Designing a minibinder against a MoaD/ThiS family protein

The target is a small MoaD/ThiS family protein from Candidatus Methanomassiliicoccus intestinalis. Its binding site combines a largely hydrophobic loop, neighboring strands and the C-terminal tail.

Target sequence: MMINVQHESKTEKICLDEGSTAENLLSCMGLMPDAYIVLKGKLPIPIDCILSEGDSIKLIKVASGG

Starting binder, 84 residues: GEEGEIELYIEIDLDDDDPTATIEVYNEDEEDVKRVISRALRYASRYYEDIEENVTKLIIIVTENGIRIEFYTENGTYTYTINQ

Predicted complex (target, then binder):
Amino acid sequence: MMINVQHESKTEKICLDEGSTAENLLSCMGLMPDAYIVLKGKLPIPIDCILSEGDSIKLIKVASGG
Amino acid sequence: GEEGEIELYIEIDLDDDDPTATIEVYNEDEEDVKRVISRALRYASRYYEDIEENVTKLIIIVTENGIRIEFYTENGTYTYTINQ
């Protein structure tokens, strides 16, 4: 399954097993799940959400205010 | 009180070019924060699907008594409250 990912103004395709979640995507990219919000299109999704072939994902680095 | 003390605040700016996100934690164990965020986003995702306007900002406030979700659009604000 191929996912289109935008991270830090770069876009890349990531290959994942069928049934993979947003958390699996983050782990595959070596990113900490607690440091990102995952957008599917403009829809923020929980990290246990299952991804689909050809999904367009944008990763937002979380800024902590306290 | 109606809302109780704030435990978690999430703000997502859905700017088309440069979306940003802030999460503030006030009164949650670190282990529970991940689970609470996921639950809150699951509610937000479900409600977002019913909004047929362009959403520009999302605010989620988790308190001891529930979750408040606010979607901001050019035409106004949609507010959803989940009581626990």
């Amino acid at each position: 399954m191929m996912i289109n990912v935008q991270h830090e103004s770069k876009t890349e395709k990531i290959c994942l097993d069928e049934g993979s979640t947003a958390e699996n995507l983050l782990s595959c990219m070596g990113l900490m799940p607690d440091a990102y919000i995952v957008l599917k299109g403009k829809l923020p999704i929980p990290i246990d959400c299952i991804l689909s072939e050809g999904d367009s994902i944008k990763l937002i680095k979380v800024a902590s205010g306290g | 009180g109606e809302e109780g003390e704030i435990e978690l605040y999430i703000e997502i700016d859905l700017d088309d070019d440069d979306p940003t996100a802030t999460i503030e934690v006030y009164n949650e164990d670190e282990e529970d924060v991940k689970r609470v965020i996921s639950r809150a986003l699951r509610y937000a995702s479900r409600y977002y699907e019913d909004i047929e306007e362009n959403v520009t900002k999302l605010i989620i406030i988790v308190t001891e008594n529930g979750i408040r979700i606010e979607f901001y659009t050019e035409n106004g604000t949609y507010t959803y409250t989940i009581n626990q």

All structures and outcomes here are computed by a prediction model, and real binding may differ.

The binder's first helix lies along the target loop from K42 to D48. Its first strand also meets that loop, while its second pairs backbone to backbone with target A63. Each design modifies the current lead, initially the starting binder, and is compared with it. Edits always refer to binder residues.

Once I12→N, I23→L, S38→A and L58→I are introduced, the binder is predicted to become far weaker, and the model cannot place it reliably. In the lead, strand residues I12 and L58 rest against target P44, I23 meets target V62, and S38 grazes the loop. Polar asparagine may suit the proline ring poorly, but the four edits cannot be judged separately.

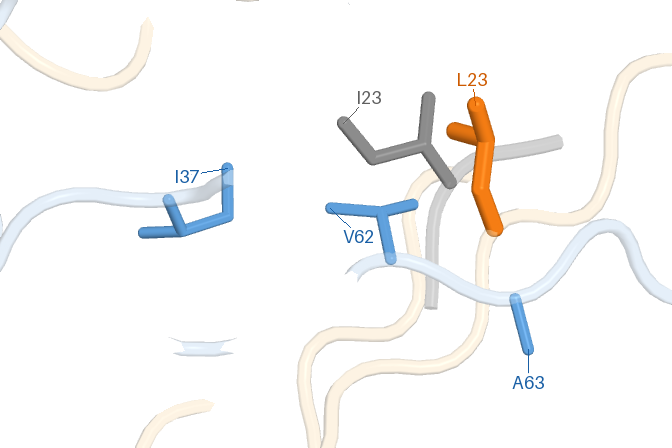
I23→L near target I37, V62 and A63, with the old side chain gray, the new one orange and target residues blue. Dashes in these pictures mark polar contacts in a single prediction; the description keeps to bonds found in a majority of the models.

Carrying S38→Q, the binder is expected to attach more firmly. The short serine on the first helix only brushes target P46 and I47. Glutamine lies against I47 and hydrogen bonds to its backbone, so added reach probably explains the gain, although binder D16 and S45 lose polar contacts. This design becomes the current lead.

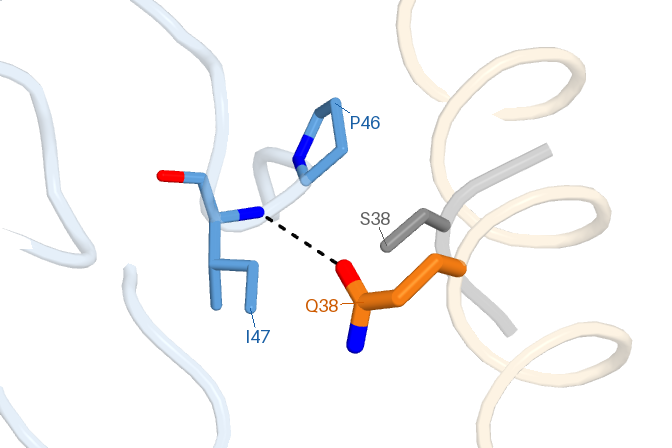
S38→Q beside target P46 and I47.

If E24→M, Q38→N, R42→V and N54→D are introduced, predicted binding weakens. Methionine still touches target G65, and asparagine keeps the bond to the I47 backbone but no longer lies against that residue. Valine cannot replace the salt bridge from binder R42 to target D48, and position 54 lets go of target K42. Any of these losses could contribute.

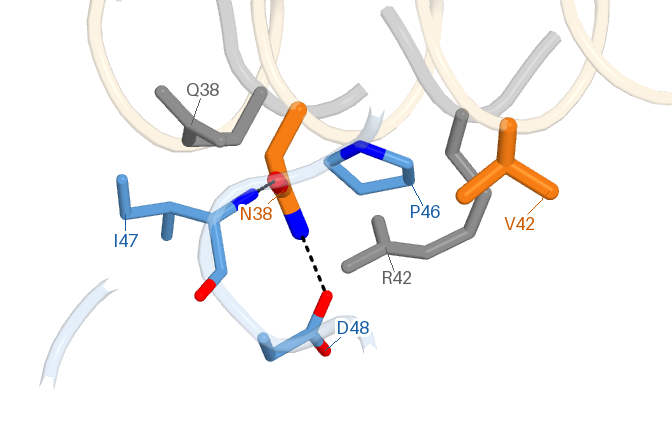
Q38→N and R42→V with target P46, I47 and D48.

One would expect the L41→K variant to bind far more weakly than the current lead. Binder L41 projects from the helix into a hydrophobic patch formed by target I37, I45 and P46. With lysine, no dependable complex emerges, probably because burying a charge among these side chains is costly.

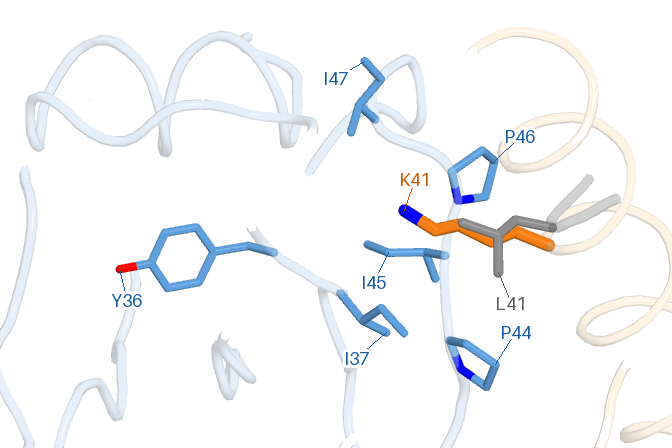
L41→K among target I37, P44, I45 and P46.

In the variant with L14→F, I23→V, R42→A and S45→I, the predicted hold is far weaker, with no trustworthy pose. Bulky phenylalanine may crowd target L39 and K42, where L14 sits, and alanine cannot form a salt bridge with target D48. The other edits reshape side chains facing target V62 and L43, so the cause remains open.

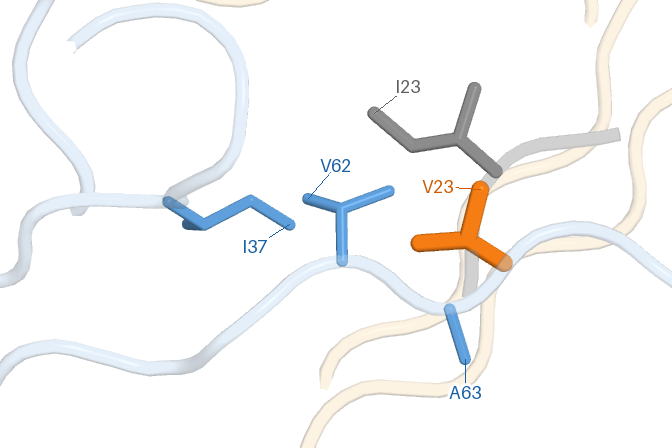
I23→V near target I37, V62 and A63.

When E24→S is modeled, the complex is essentially unaffected. Both side chains touch target G65 from the second strand, suggesting that the glutamate's charge contributes little there. The lead stays as it is.

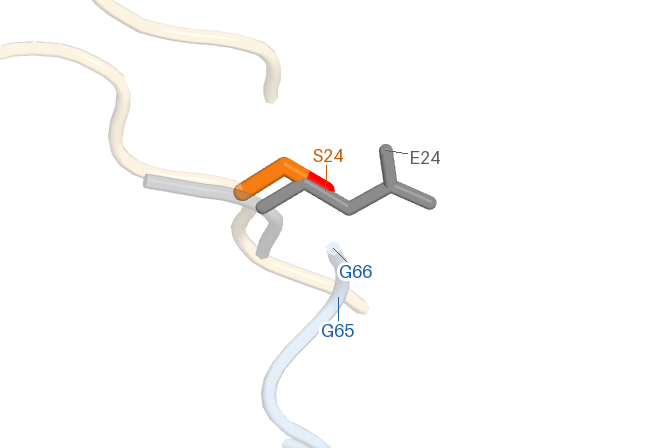
E24→S beside target G65 and G66.

Once Q38→E is introduced, the binder becomes weaker in the prediction. Glutamate retains the hydrogen bond to the target's I47 backbone but brings a negative charge close to target D48. Since the two side chains have nearly the same shape, repulsion is the likely explanation.

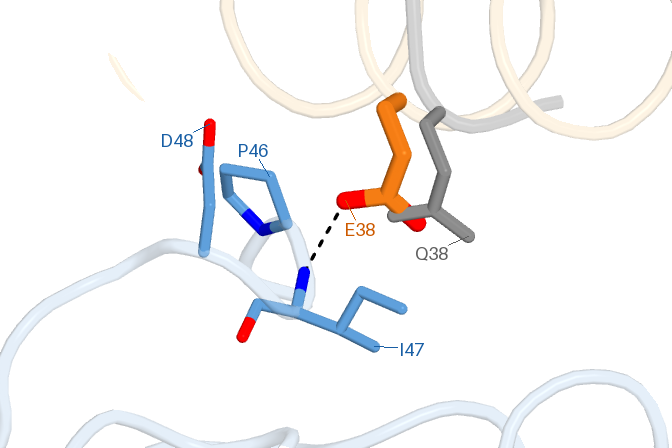
Q38→E with target P46, I47 and D48.

Carrying S45→A, the binder is predicted to attach less firmly. Either residue touches target L43 from the helix. Elsewhere, binder L41 loses target I37 while binder D16 regains its salt bridge to target K42, leaving no clear explanation.

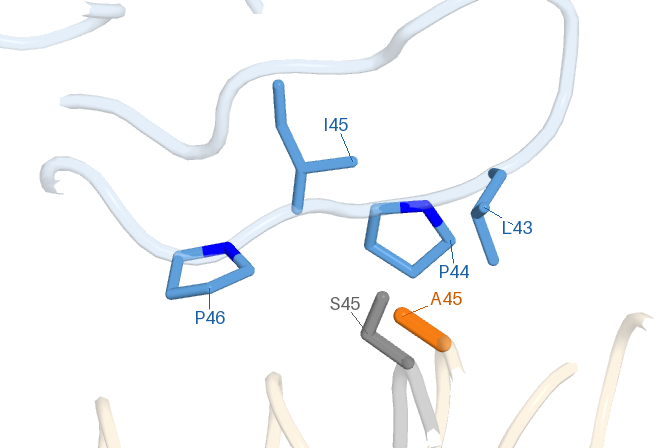
S45→A facing target L43 through P46.

If N54→D is introduced alone, computed binding stays about the same, and the lead is retained. This loop residue trades a hydrogen bond with target K42 for a salt bridge. Charge pairs near solvent often bring little net benefit, because both partners already interact well with water.

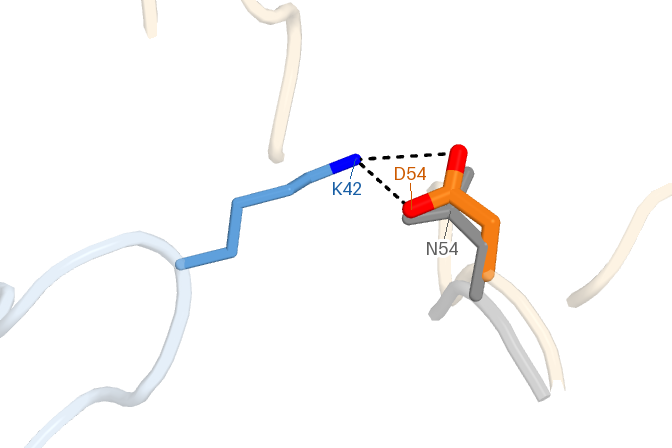
N54→D beside target K42.

One would expect the variant with D17→H, T20→V and E30→S to bind more weakly. Loop position 17 loses a glancing contact with target K58, strand position 20 still only brushes target I60, and serine removes a negative charge near target D34. These peripheral changes do not readily account for the decline.

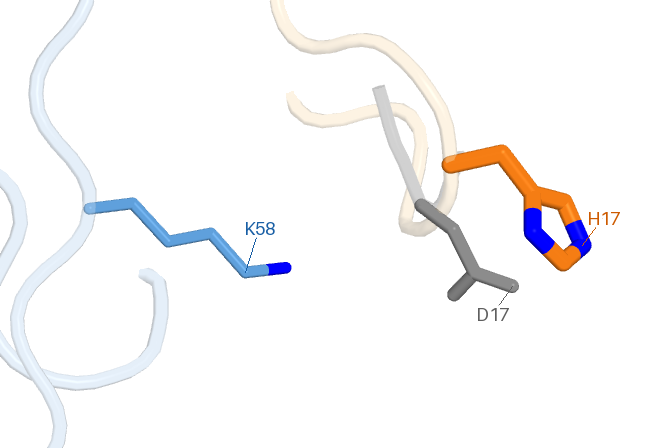
D17→H near target K58.

In the E24→Y variant, the predicted hold is stronger. Tyrosine touches target G65 as glutamate did, but its flat ring may cover the glycine backbone better than glutamate or serine can. Binder L41 and Y48 also gain contact with target P44 while some other contacts lapse, so the benefit may be partly indirect. This design becomes the current lead.

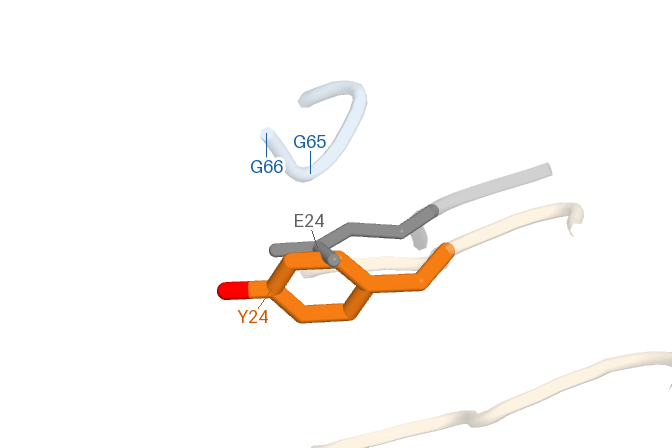
E24→Y beside target G65 and G66.

When A21→S, Q38→R and R42→Y are modeled, the complex is greatly destabilized and has no convincing arrangement. Serine puts a hydroxyl where A21 meets hydrophobic target I37 and pairs with the A63 backbone. The helix edits replace the residues bonded to target I47 and D48. Several attachment points are altered together, so none can be singled out.

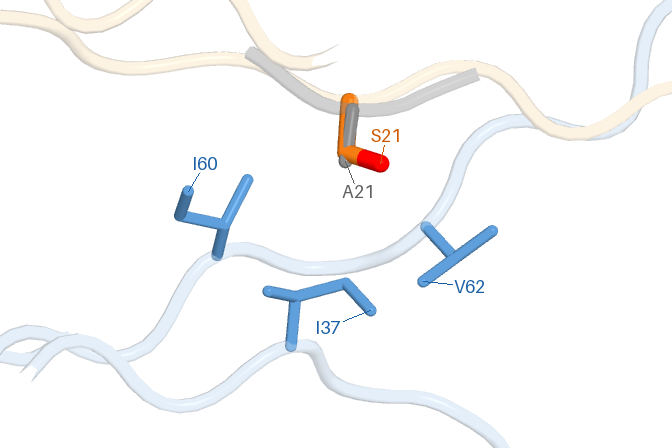
A21→S near target I37, I60 and V62.

Once I10→L, A44→S and S45→M are introduced, the binder is predicted to become tighter. None of these positions makes a lasting target contact in the lead. Now L10 grazes target I37, S44 grazes target P44, and M45 settles against target L43 and P46. The long, flexible methionine plausibly fills hydrophobic space, though its effect is not isolated. All three edits enter the current lead.

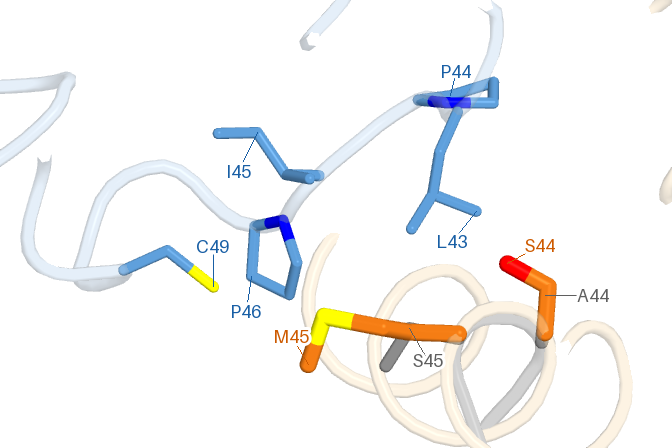
S45→M and A44→S with target L43 through P46 and C49.

Carrying L14→I, P19→L, E30→D and L41→I, the binder is expected to attach far less firmly, and it shifts on the target. Position 14 loses target L39, P44 and its backbone bond to K42, while position 19 leaves target L39 and I60. Position 41 keeps its partners, and position 30 has none. Altered branching and loss of the rigid proline may disturb the first strand and its loop.

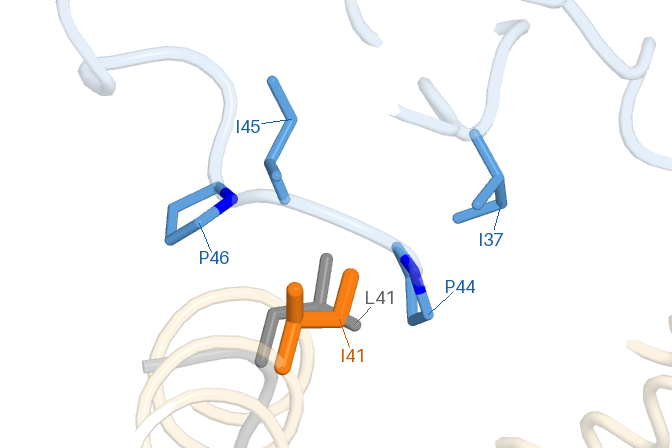
L41→I among target I37, P44, I45 and P46.

If D16→V, A21→R, E30→L and L58→I are introduced, predicted binding weakens sharply. Valine gives up the salt bridge to target K42 and the backbone bond to target K58. Arginine loses contact with target V62 and the pairing with A63, suggesting that it is too large for the junction between strands. Binder I58 still meets target P44, and L30 makes no lasting contact.

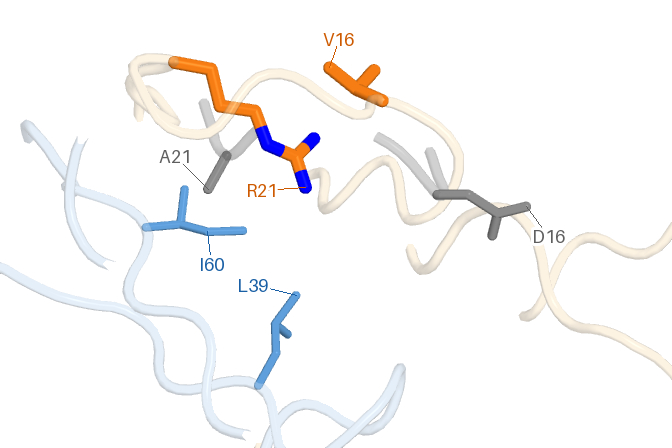
A21→R and D16→V near target L39 and I60, with the old binder laid onto the new pose.

One would expect the E30→D variant to bind about as tightly as the current lead, which is kept. The shorter loop side chain no longer sits close to the like charge of target D34. Apparently that repulsion matters little.

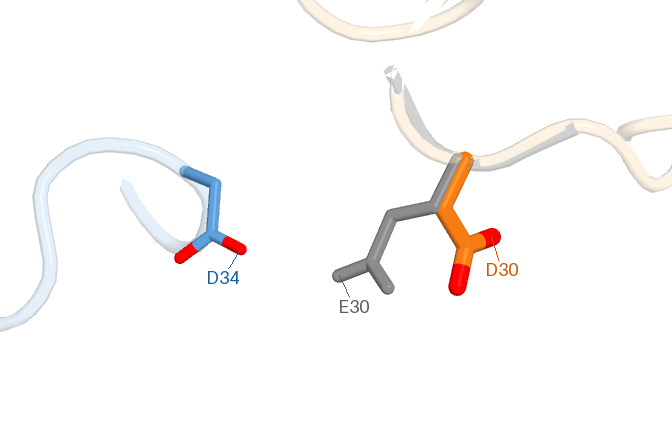
E30→D near target D34.

In the variant with I23→L, E30→R, K34→R and F71→I, the predicted hold is stronger. L23 preserves backbone pairing with target A63 and G65, despite losing contact with V62. Binder R34 keeps the salt bridge that K34 now makes to target D34, while R30 and I71 have no persistent target partner. A more positive surface near that aspartate may help, as may a new bond from binder Y48 to the target's K42 backbone. All four edits enter the current lead, their separate effects unknown.

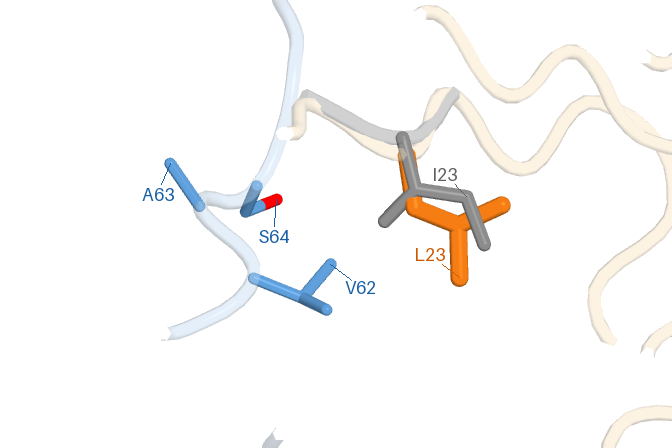
I23→L beside target V62, A63 and S64.

When I37→L is modeled, the complex is destabilized. Neither side chain at this binder helix position steadily touches the target. Binder L41 loses target I45 while other contacts appear, so an indirect change in helix packing is possible, but the contacts do not settle it.

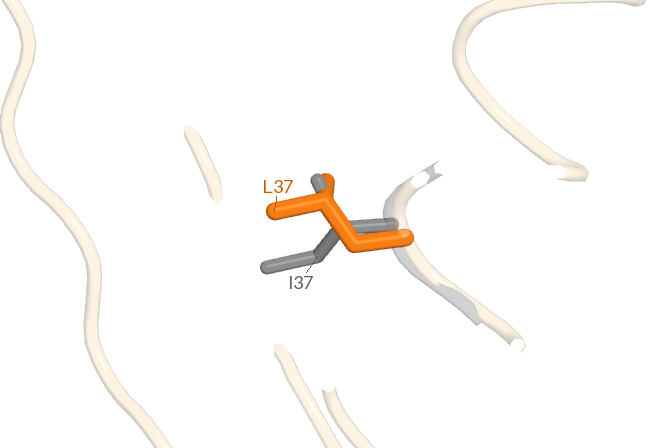
I37→L in the binder, with no target residue close enough to be drawn.

The best design overall is therefore the current lead, carrying I10→L, I23→L, E24→Y, E30→R, K34→R, S38→Q, A44→S, S45→M and F71→I. It has a confidently modeled interface and is predicted to bind far better than the starting binder.

Final sequence: GEEGEIELYLEIDLDDDDPTATLYVYNEDREDVRRVIQRALRYSMRYYEDIEENVTKLIIIVTENGIRIEIYTENGTYTYTINQ

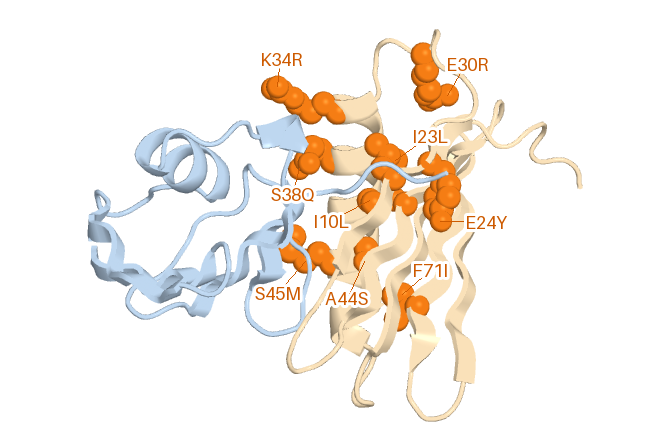
The final complex, with the target pale blue, the binder pale orange and side chains that differ from the start as orange spheres.

The predictions favor hydrophobic coverage of the target's L43 to P46 stretch and adjoining strands, supplied by binder I12, L14, P19, L41, M45, Y48 and L58. They also favor backbone pairing with the target's tail through a small A21 and through L23, with aromatic Y24 against the terminal glycines. Around the edge, neutral Q38 reaches the target's I47 backbone, binder R34 and R42 meet target D34 and D48, and binder D16 and N54 meet target K42. Position 54 accepts aspartate equally well.

The clearest things to avoid, by these predictions, are lysine at binder position 41 and a negative charge at 38. Alanine at 45 and leucine at 37 are also disfavored, for less evident reasons. Polar replacements at 12 or 21, reshaping 14 or 19, and removing the arginine at 42 deserve caution, though those edits appear only in combinations.